Mutations in a minibinder against a Leptospiraceae aspartyl protease

A glutamate on a short helix, surrounded by binder side chains, is the most distinctive residue of this site on the retroviral aspartyl protease from a Leptospiraceae bacterium. All structures and binding effects described here are computed, not measured.

Target sequence: MGKVIEKVKLINYDDVSACKRGYVSKEEIRFLETDAIIDTGSVMSSLPRKIVEQLGLLIEPENQVRLVYADGRKESVPKANGLTIIMFGRNWTGECICQENSDHVIIGQIPLEQMDLVVDCNKQAVYPNPENPDQVTLLAL

Starting minibinder, 69 residues: YLEVDFRYGSVRIDPDRDTQNVVSEDDDGRIFHFYFRRLDDDFYRVSLRYKDDNGNEQSEVFRAPARRR

Predicted structure:
Amino acid sequence: MGKVIEKVKLINYDDVSACKRGYVSKEEIRFLETDAIIDTGSVMSSLPRKIVEQLGLLIEPENQVRLVYADGRKESVPKANGLTIIMFGRNWTGECICQENSDHVIIGQIPLEQMDLVVDCNKQAVYPNPENPDQVTLLAL
Amino acid sequence: YLEVDFRYGSVRIDPDRDTQNVVSEDDDGRIFHFYFRRLDDDFYRVSLRYKDDNGNEQSEVFRAPARRR
């Protein structure tokens, strides 16, 4: 089974907001670039704790998520807030899972849908929705 | 001047300035971009940017003493 891997930029949105409000300079915004596994089978994205800490994201230990793995193993993990993901010039901001025992950044289905990105598992590729390549386009009711 | 240590070496700054951008290069040619902001009489908040060995842009934040000696 092939993995879909993409370079992404991860940003601390609290720093972005502070910069916009004039409390910090652009040089003070915390970010990093890294490879991420694109996983449409996961609802939420997840980051290793070391990356959450490097970014300075707020961990909320009272807000746990139970993970159930394919082998039946279960694990409770906290959430982290204020993650901005940038890929293909599109962005998403929200919460992620903070994992203690993982080295992988995983991008789940929520940011993929909100960034209008198409995942082609057969070609092991992710790209902007080719029907709307210039702008994120979402169906509304 | 004030010499500030960081993970990959040291950098000289002007301790009379409340903010400053400084660029330094290590012996291997890696370029480090610093932004110093004085928090109080005792410390700077230091924002450091550089490309890692994989070419990925990284940022780090730490505190450095604002006093000589």

That glutamate, target Glu28, forms salt bridges with binder Arg37 and Arg45 and lies against binder Tyr35 and Ser47. Nearby, Glu57 and Ser59 in the binder's sixth strand pair backbone to backbone with target Glu33 and Phe31. Each candidate mutates the running best, initially the starting binder.

Candidate 1 carries R45K/S47A/E57D/S59E, changing two neighbors of target Glu28 and both strand-pairing residues. Should these mutations be adopted, the target is predicted to be held far more weakly. No reliable pose emerges, so the chemically similar replacements cannot be judged apart from the others.

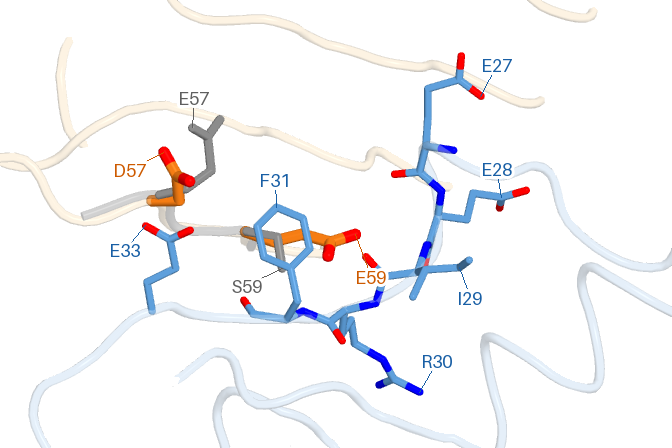
S59E and E57D overlaid on the earlier pose, with old side chains gray, new ones orange, and target residues including Phe31 and Glu33 blue. Only one of the repeated predictions is pictured each time, with dashes for its possible hydrogen bonds; the text follows the consensus of the predictions, so the two can differ.

Candidate 2, Y35H/R45E/Q58R/S59Y, alters contacts with the target helix and Phe31, along with binder Gln58, which hydrogen-bonds to target Glu33 and Gln54. If the binder takes on this set, its engagement will likely be severely impaired. Its placement is uncertain, but a glutamate at position 45 could repel target Glu28.

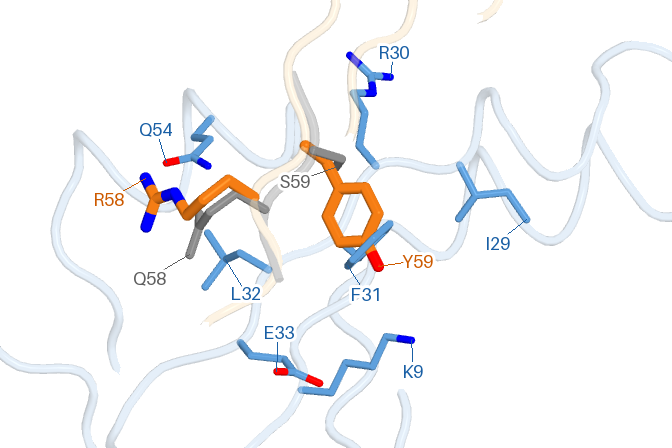
S59Y and Q58R on the earlier pose, with target Phe31, Glu33 and Gln54.

Candidate 3 changes binder Ser47, which rests against target Glu28, and two residues without stable target contacts. The set under evaluation is Y1M/F34L/S47A, and the result is a far looser predicted binder than the running best. It has no dependable pose. Loss of the serine hydroxyl beside a charged group is one possible cause.

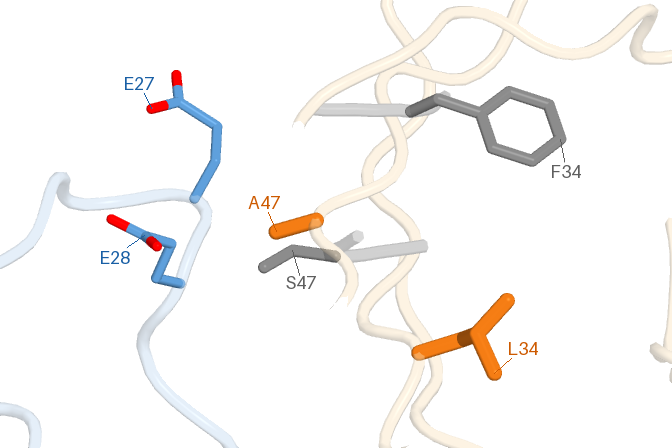
S47A and F34L with target Glu27 and Glu28.

Candidate 4 replaces binder Tyr35, which covers target Ser25, Glu27 and Glu28, together with the salt-bridging Arg37 and strand-pairing Glu57. For Y35N/R37L/E57A, the predicted outcome is a large loss of affinity. The complex is unresolved, though leucine clearly cannot supply a salt bridge.

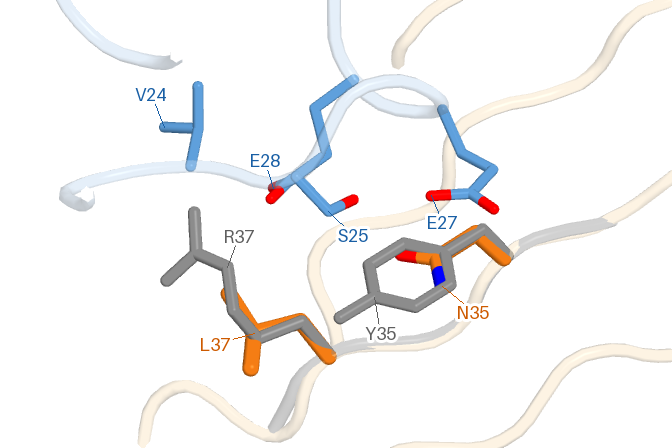
Y35N and R37L on the earlier pose, with target Ser25, Glu27 and Glu28.

Candidate 5, G55Y/N56R/E57K, rewrites the stretch beside target Glu33, where binder Asn56 also hydrogen-bonds to target Lys7. This binder is predicted to underperform the running best by a wide margin and finds no clear pose. Its new positive charges might complement target Glu33 but could also repel that lysine.

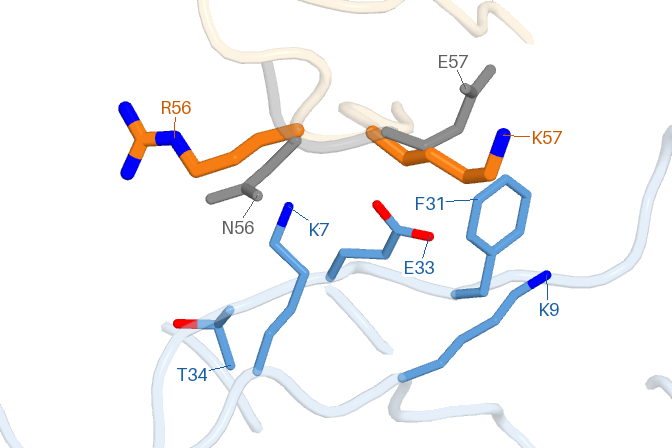
E57K and N56R on the earlier pose, with target Lys7, Phe31 and Glu33.

Candidate 6, R49H/N56K/E57A, changes binder Arg49, which leans on target Phe31, and two neighbors of target Glu33. For this variant, computed affinity falls steeply, and no trustworthy pose remains. The long side chains of binder Arg49 and Glu57 may cover the phenyl ring better than their replacements.

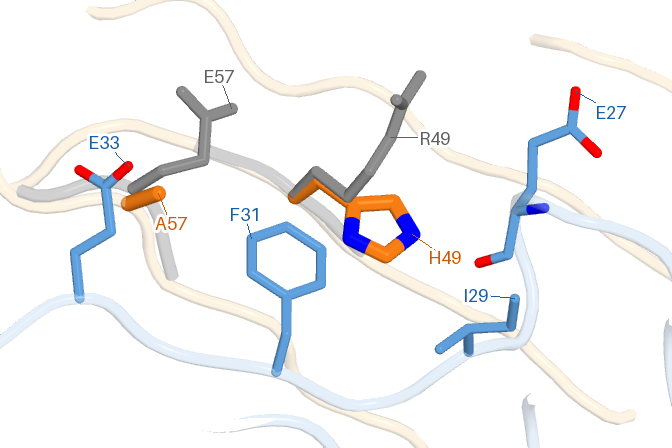
E57A and R49H on the earlier pose, with target Phe31 and Glu33.

Candidate 7, Y35K/N56A/Q58L, removes the ring lying on the target helix and the amides that bond to target Lys7, Glu33 and Gln54. Should it be adopted, the target is expected to be held much more weakly. The pose is uncertain, possibly because alanine and leucine side chains cannot form hydrogen bonds.

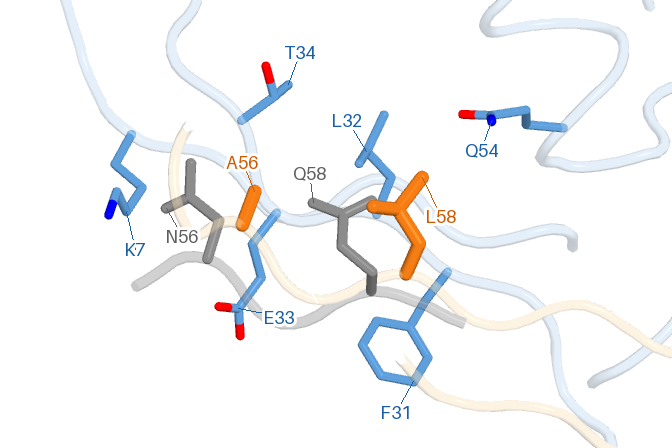
Q58L and N56A with target Lys7, Glu33 and Gln54.

Candidate 8, Y1M/I31E/F34M/V46A, changes the binder's first residue and positions in its fourth and fifth strands, none in lasting contact with the target. If the binder takes on these mutations, its engagement will likely be greatly enhanced, and it becomes the running best. The new residues also lack stable contacts, leaving the gain unexplained. An effect on the binder's own sheet is possible.

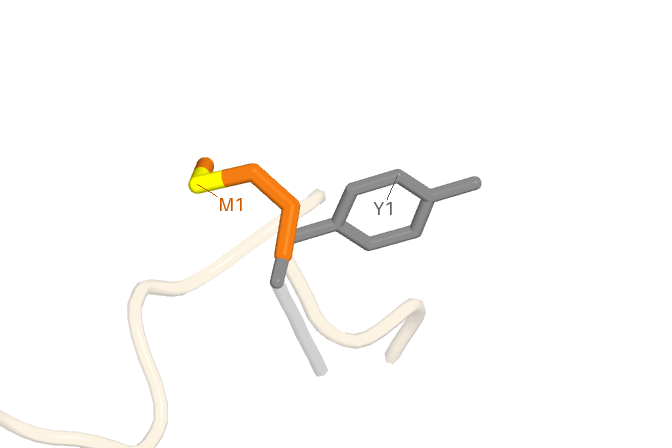
Y1M, with no target residue near enough to draw.

Candidate 9 changes binder Ser47 beside target Glu28, Gly55, which grazes target Lys7 and Glu33, and the strand-pairing Glu57. With S47A/G55A/E57A under evaluation, the result is a much looser predicted binder than the running best. No pose is convincing. Alanine can still make backbone hydrogen bonds, so the lost side chains or glycine's flexibility may matter.

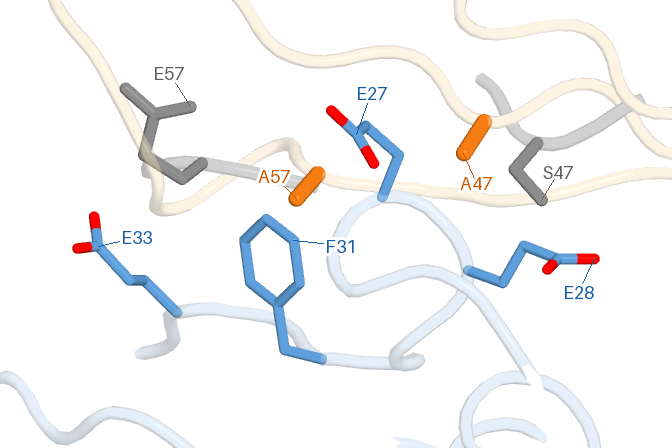
E57A and S47A on the earlier pose, with target Glu28, Phe31 and Glu33.

Candidate 10 changes that same Gly55 and two binder strand residues with no regular target contact. For S24T/L48F/G55D, the predicted outcome is a gain of affinity, and all three mutations are carried forward. Binder Asp55 only brushes target Lys7 and Glu33, while binder Glu57 now sits near the like charge of Glu33. Attraction to the lysine or better internal packing by binder Phe48 could help, but the contacts do not establish a cause.

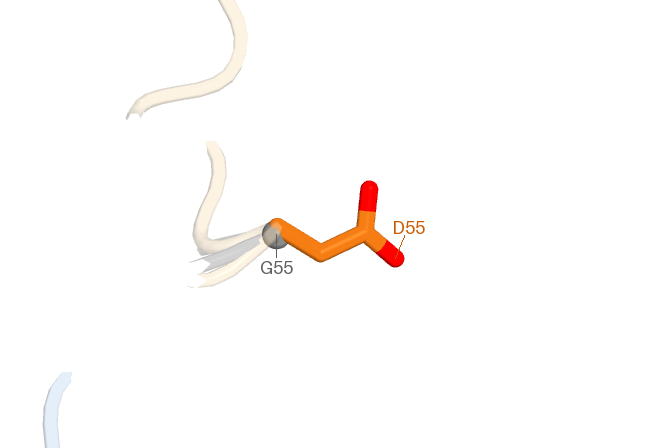
G55D, with no target residue within drawing range.

Candidate 11, N21Q/R45K/S47V/N54E, changes two partners of target Glu28 and two asparagines that skim target Glu27 and Lys7. In the prediction, this binder greatly underperforms the running best. Its Lys45 keeps the salt bridge, Val47 still meets target Glu28, and Gln21 rests on target Glu27. Binder Tyr35 and Arg49 gain hydrogen bonds to target Ser25 and the Ile29 backbone, but binder Ser59 loses its packing against target Phe31. The binder may have shifted at the expense of the strand contact.

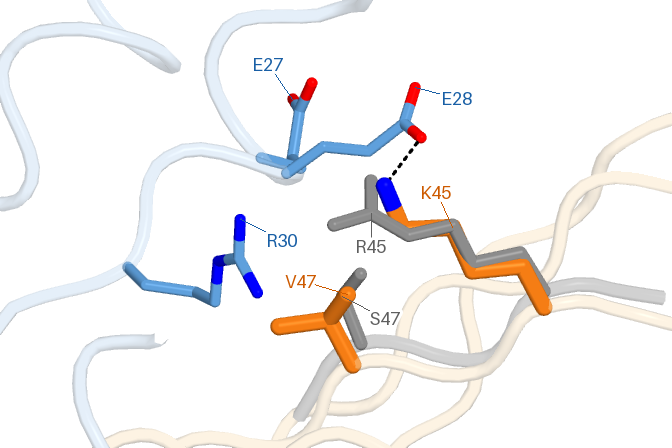
R45K and S47V with target Glu27, Glu28 and Arg30.

Candidate 12, R49M/D55E/E57G, replaces two residues lying against target Phe31 and lengthens the peripheral aspartate. Modelled affinity relative to the running best falls sharply, with no settled pose. Glycine offers no side-chain packing and may loosen the pairing strand.

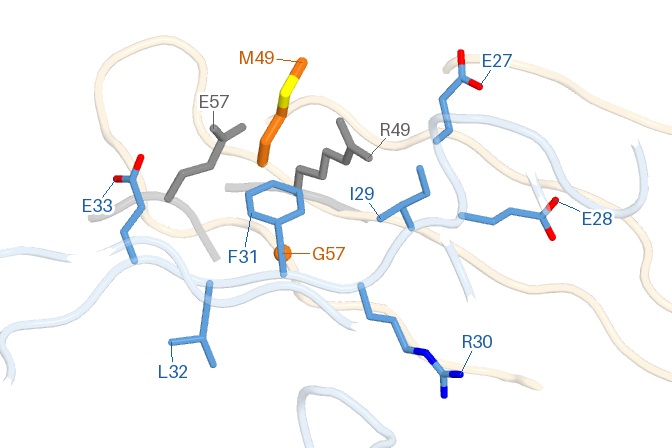
E57G and R49M on the earlier pose, with target Phe31 and Glu33.

Candidate 13, H33S/L39E/D40S/S47A, changes three noncontacting residues in the fourth strand and the serine beside target Glu28. Should these be adopted, the target is predicted to be held far more weakly. The binder cannot be placed reliably, as in every candidate with S47A. This implicates that mutation, although it is never tested alone.

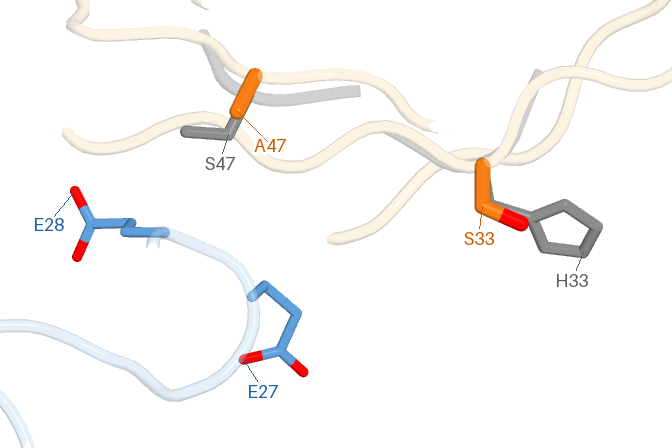
S47A and H33S on the earlier pose, with target Glu27 and Glu28.

Candidate 14, R7P/N21T/S47T/F48L, changes the same serine, the asparagine grazing target Glu27, and two positions off the interface. If the binder takes on this set, its engagement will likely be impaired. Binder Thr47 still touches target Glu28, Thr21 makes no stable contact, and Arg49 gains a hydrogen bond to the target Ile29 backbone. The decline might reflect branching at position 47, the loop proline or the loss of Phe48.

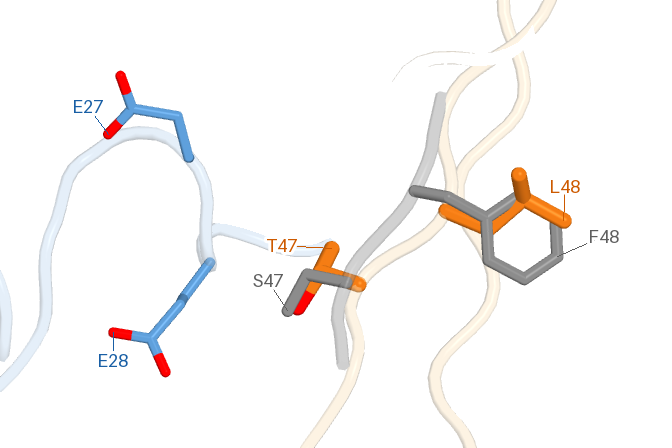
S47T and F48L with target Glu27 and Glu28.

Candidate 15 changes binder Arg49 on target Phe31, the peripheral Asp55, and the amides bonded to target Lys7, Glu33 and Gln54. For R49T/D55E/N56E/Q58N, the predicted outcome is a large loss of affinity. The pose is undetermined. Shorter residues at 49 and 58 may not reach their partners, and binder Glu56 could repel target Glu33.

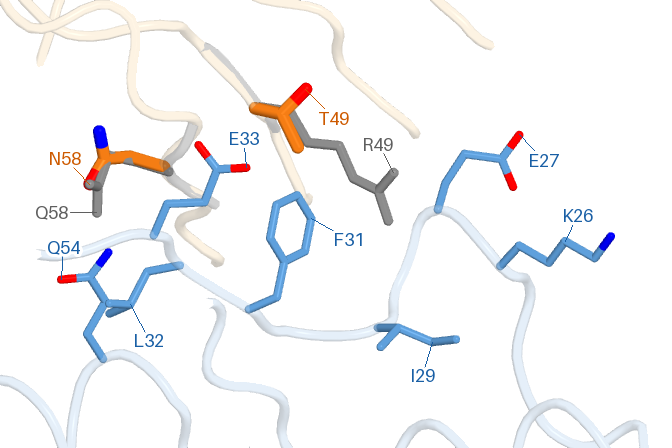
R49T and Q58N on the earlier pose, with target Phe31, Glu33 and Gln54.

Candidate 16 carries R7N/N21R/H33S/D55G. Of the old residues, only Asn21 and Asp55 touch the target, both lightly. This binder is expected to underperform the running best. Its Arg21 nevertheless forms a salt bridge with target Glu27 and a hydrogen bond with target Ser25, and the like charges of binder Glu57 and target Glu33 separate. These contacts do not explain the loss, which may come from giving up Asp55 or from changes off the interface.

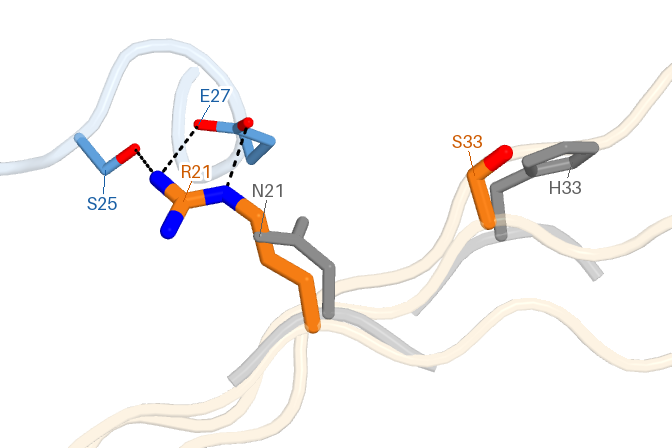
N21R and H33S with target Ser25 and Glu27.

Candidate 17, Y35W/R37Q/E57Q/Q58L, changes two residues on target Glu28 and two bonded to target Glu33. For this variant, predicted affinity falls far below that of the running best, and no firm pose appears. Glutamine lacks the charge of binder Arg37, and tryptophan may fit the helix poorly.

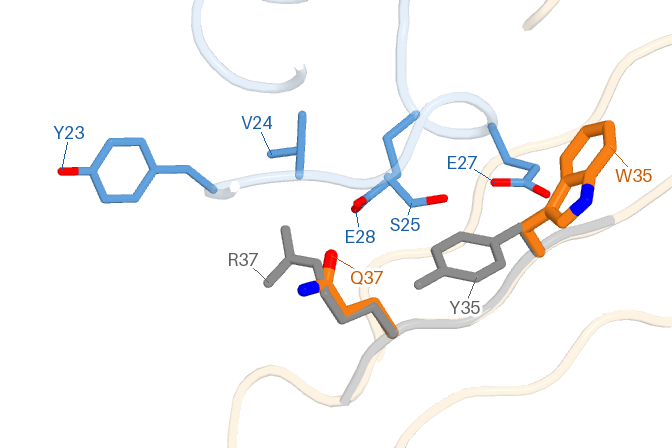
Y35W and R37Q on the earlier pose, with target Ser25, Glu27 and Glu28.

Candidate 18, R37K/R49H/E57A/S59H, changes a salt-bridge partner of target Glu28 and the residues around target Phe31. Should it be adopted, the target is expected to be held much more weakly. The arrangement is unclear, but since lysine keeps the charge, disturbed packing around the ring is a plausible cause.

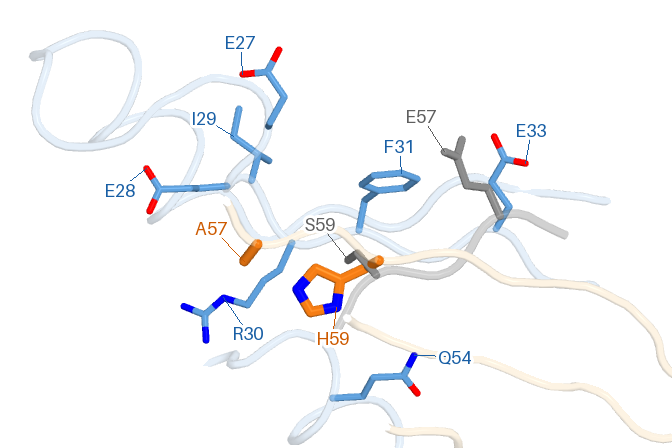
S59H and E57A with target Arg30, Phe31 and Glu33.

Candidate 19, D55E/E57Q/E60D, neutralizes the glutamate paired with target Glu33 and resizes acids that lightly touch target Lys7 and Gln54. If the binder takes on these mutations, its engagement will likely be severely impaired. No reliable pose results. Any benefit of removing the like charge appears to be outweighed, at position 57 itself or by the accompanying mutations.

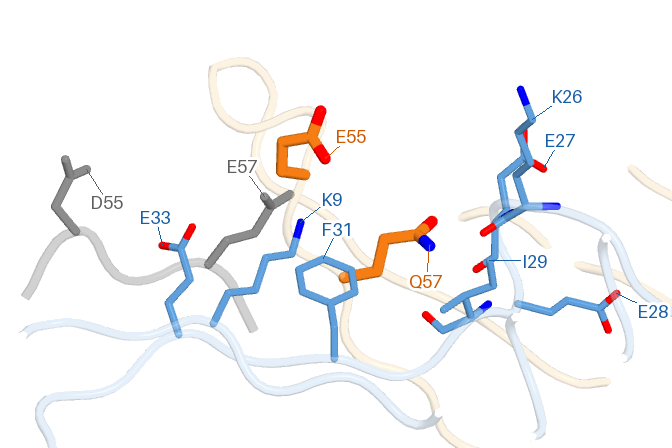
E57Q and D55E on the earlier pose, with target Lys9, Phe31 and Glu33.

The overall best is candidate 10, which carries Y1M/S24T/I31E/F34M/V46A/L48F/G55D and is predicted to bind far better than the starting design. Its confidently modelled interface retains the original contacts and includes a hydrogen bond from the binder Ser59 backbone to target Gln54.

Final sequence: MLEVDFRYGSVRIDPDRDTQNVVTEDDDGREFHMYFRRLDDDFYRASFRYKDDNDNEQSEVFRAPARRR

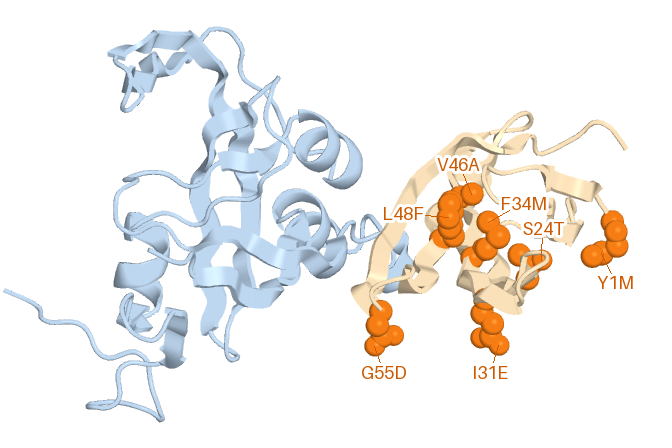
The whole final complex, with the target pale blue, the binder pale orange and side chains that differ from the start as orange spheres.

The predictions favor a binder that encloses target Glu28 and pairs with the adjacent strand. At the helix, they favor arginines at binder positions 37 and 45, tyrosine at 35 and a small hydroxyl-bearing serine at 47. Along the strand, they favor binder Arg49, Glu57 and Ser59 around target Phe31, hydrogen-bonding amides in Asn56 and Gln58, and the nonpolar Val61, never varied, against target Arg30. Because all mutations come in groups, these individual preferences are inferences.

The predictions disfavor replacing these residues, even with similar ones. Every candidate that alters binder Ser47 or Glu57 loses ground, as do those adding contacts to target Glu27. The computed gains come from keeping the main contacts intact and changing the supporting scaffold and the edge of the interface.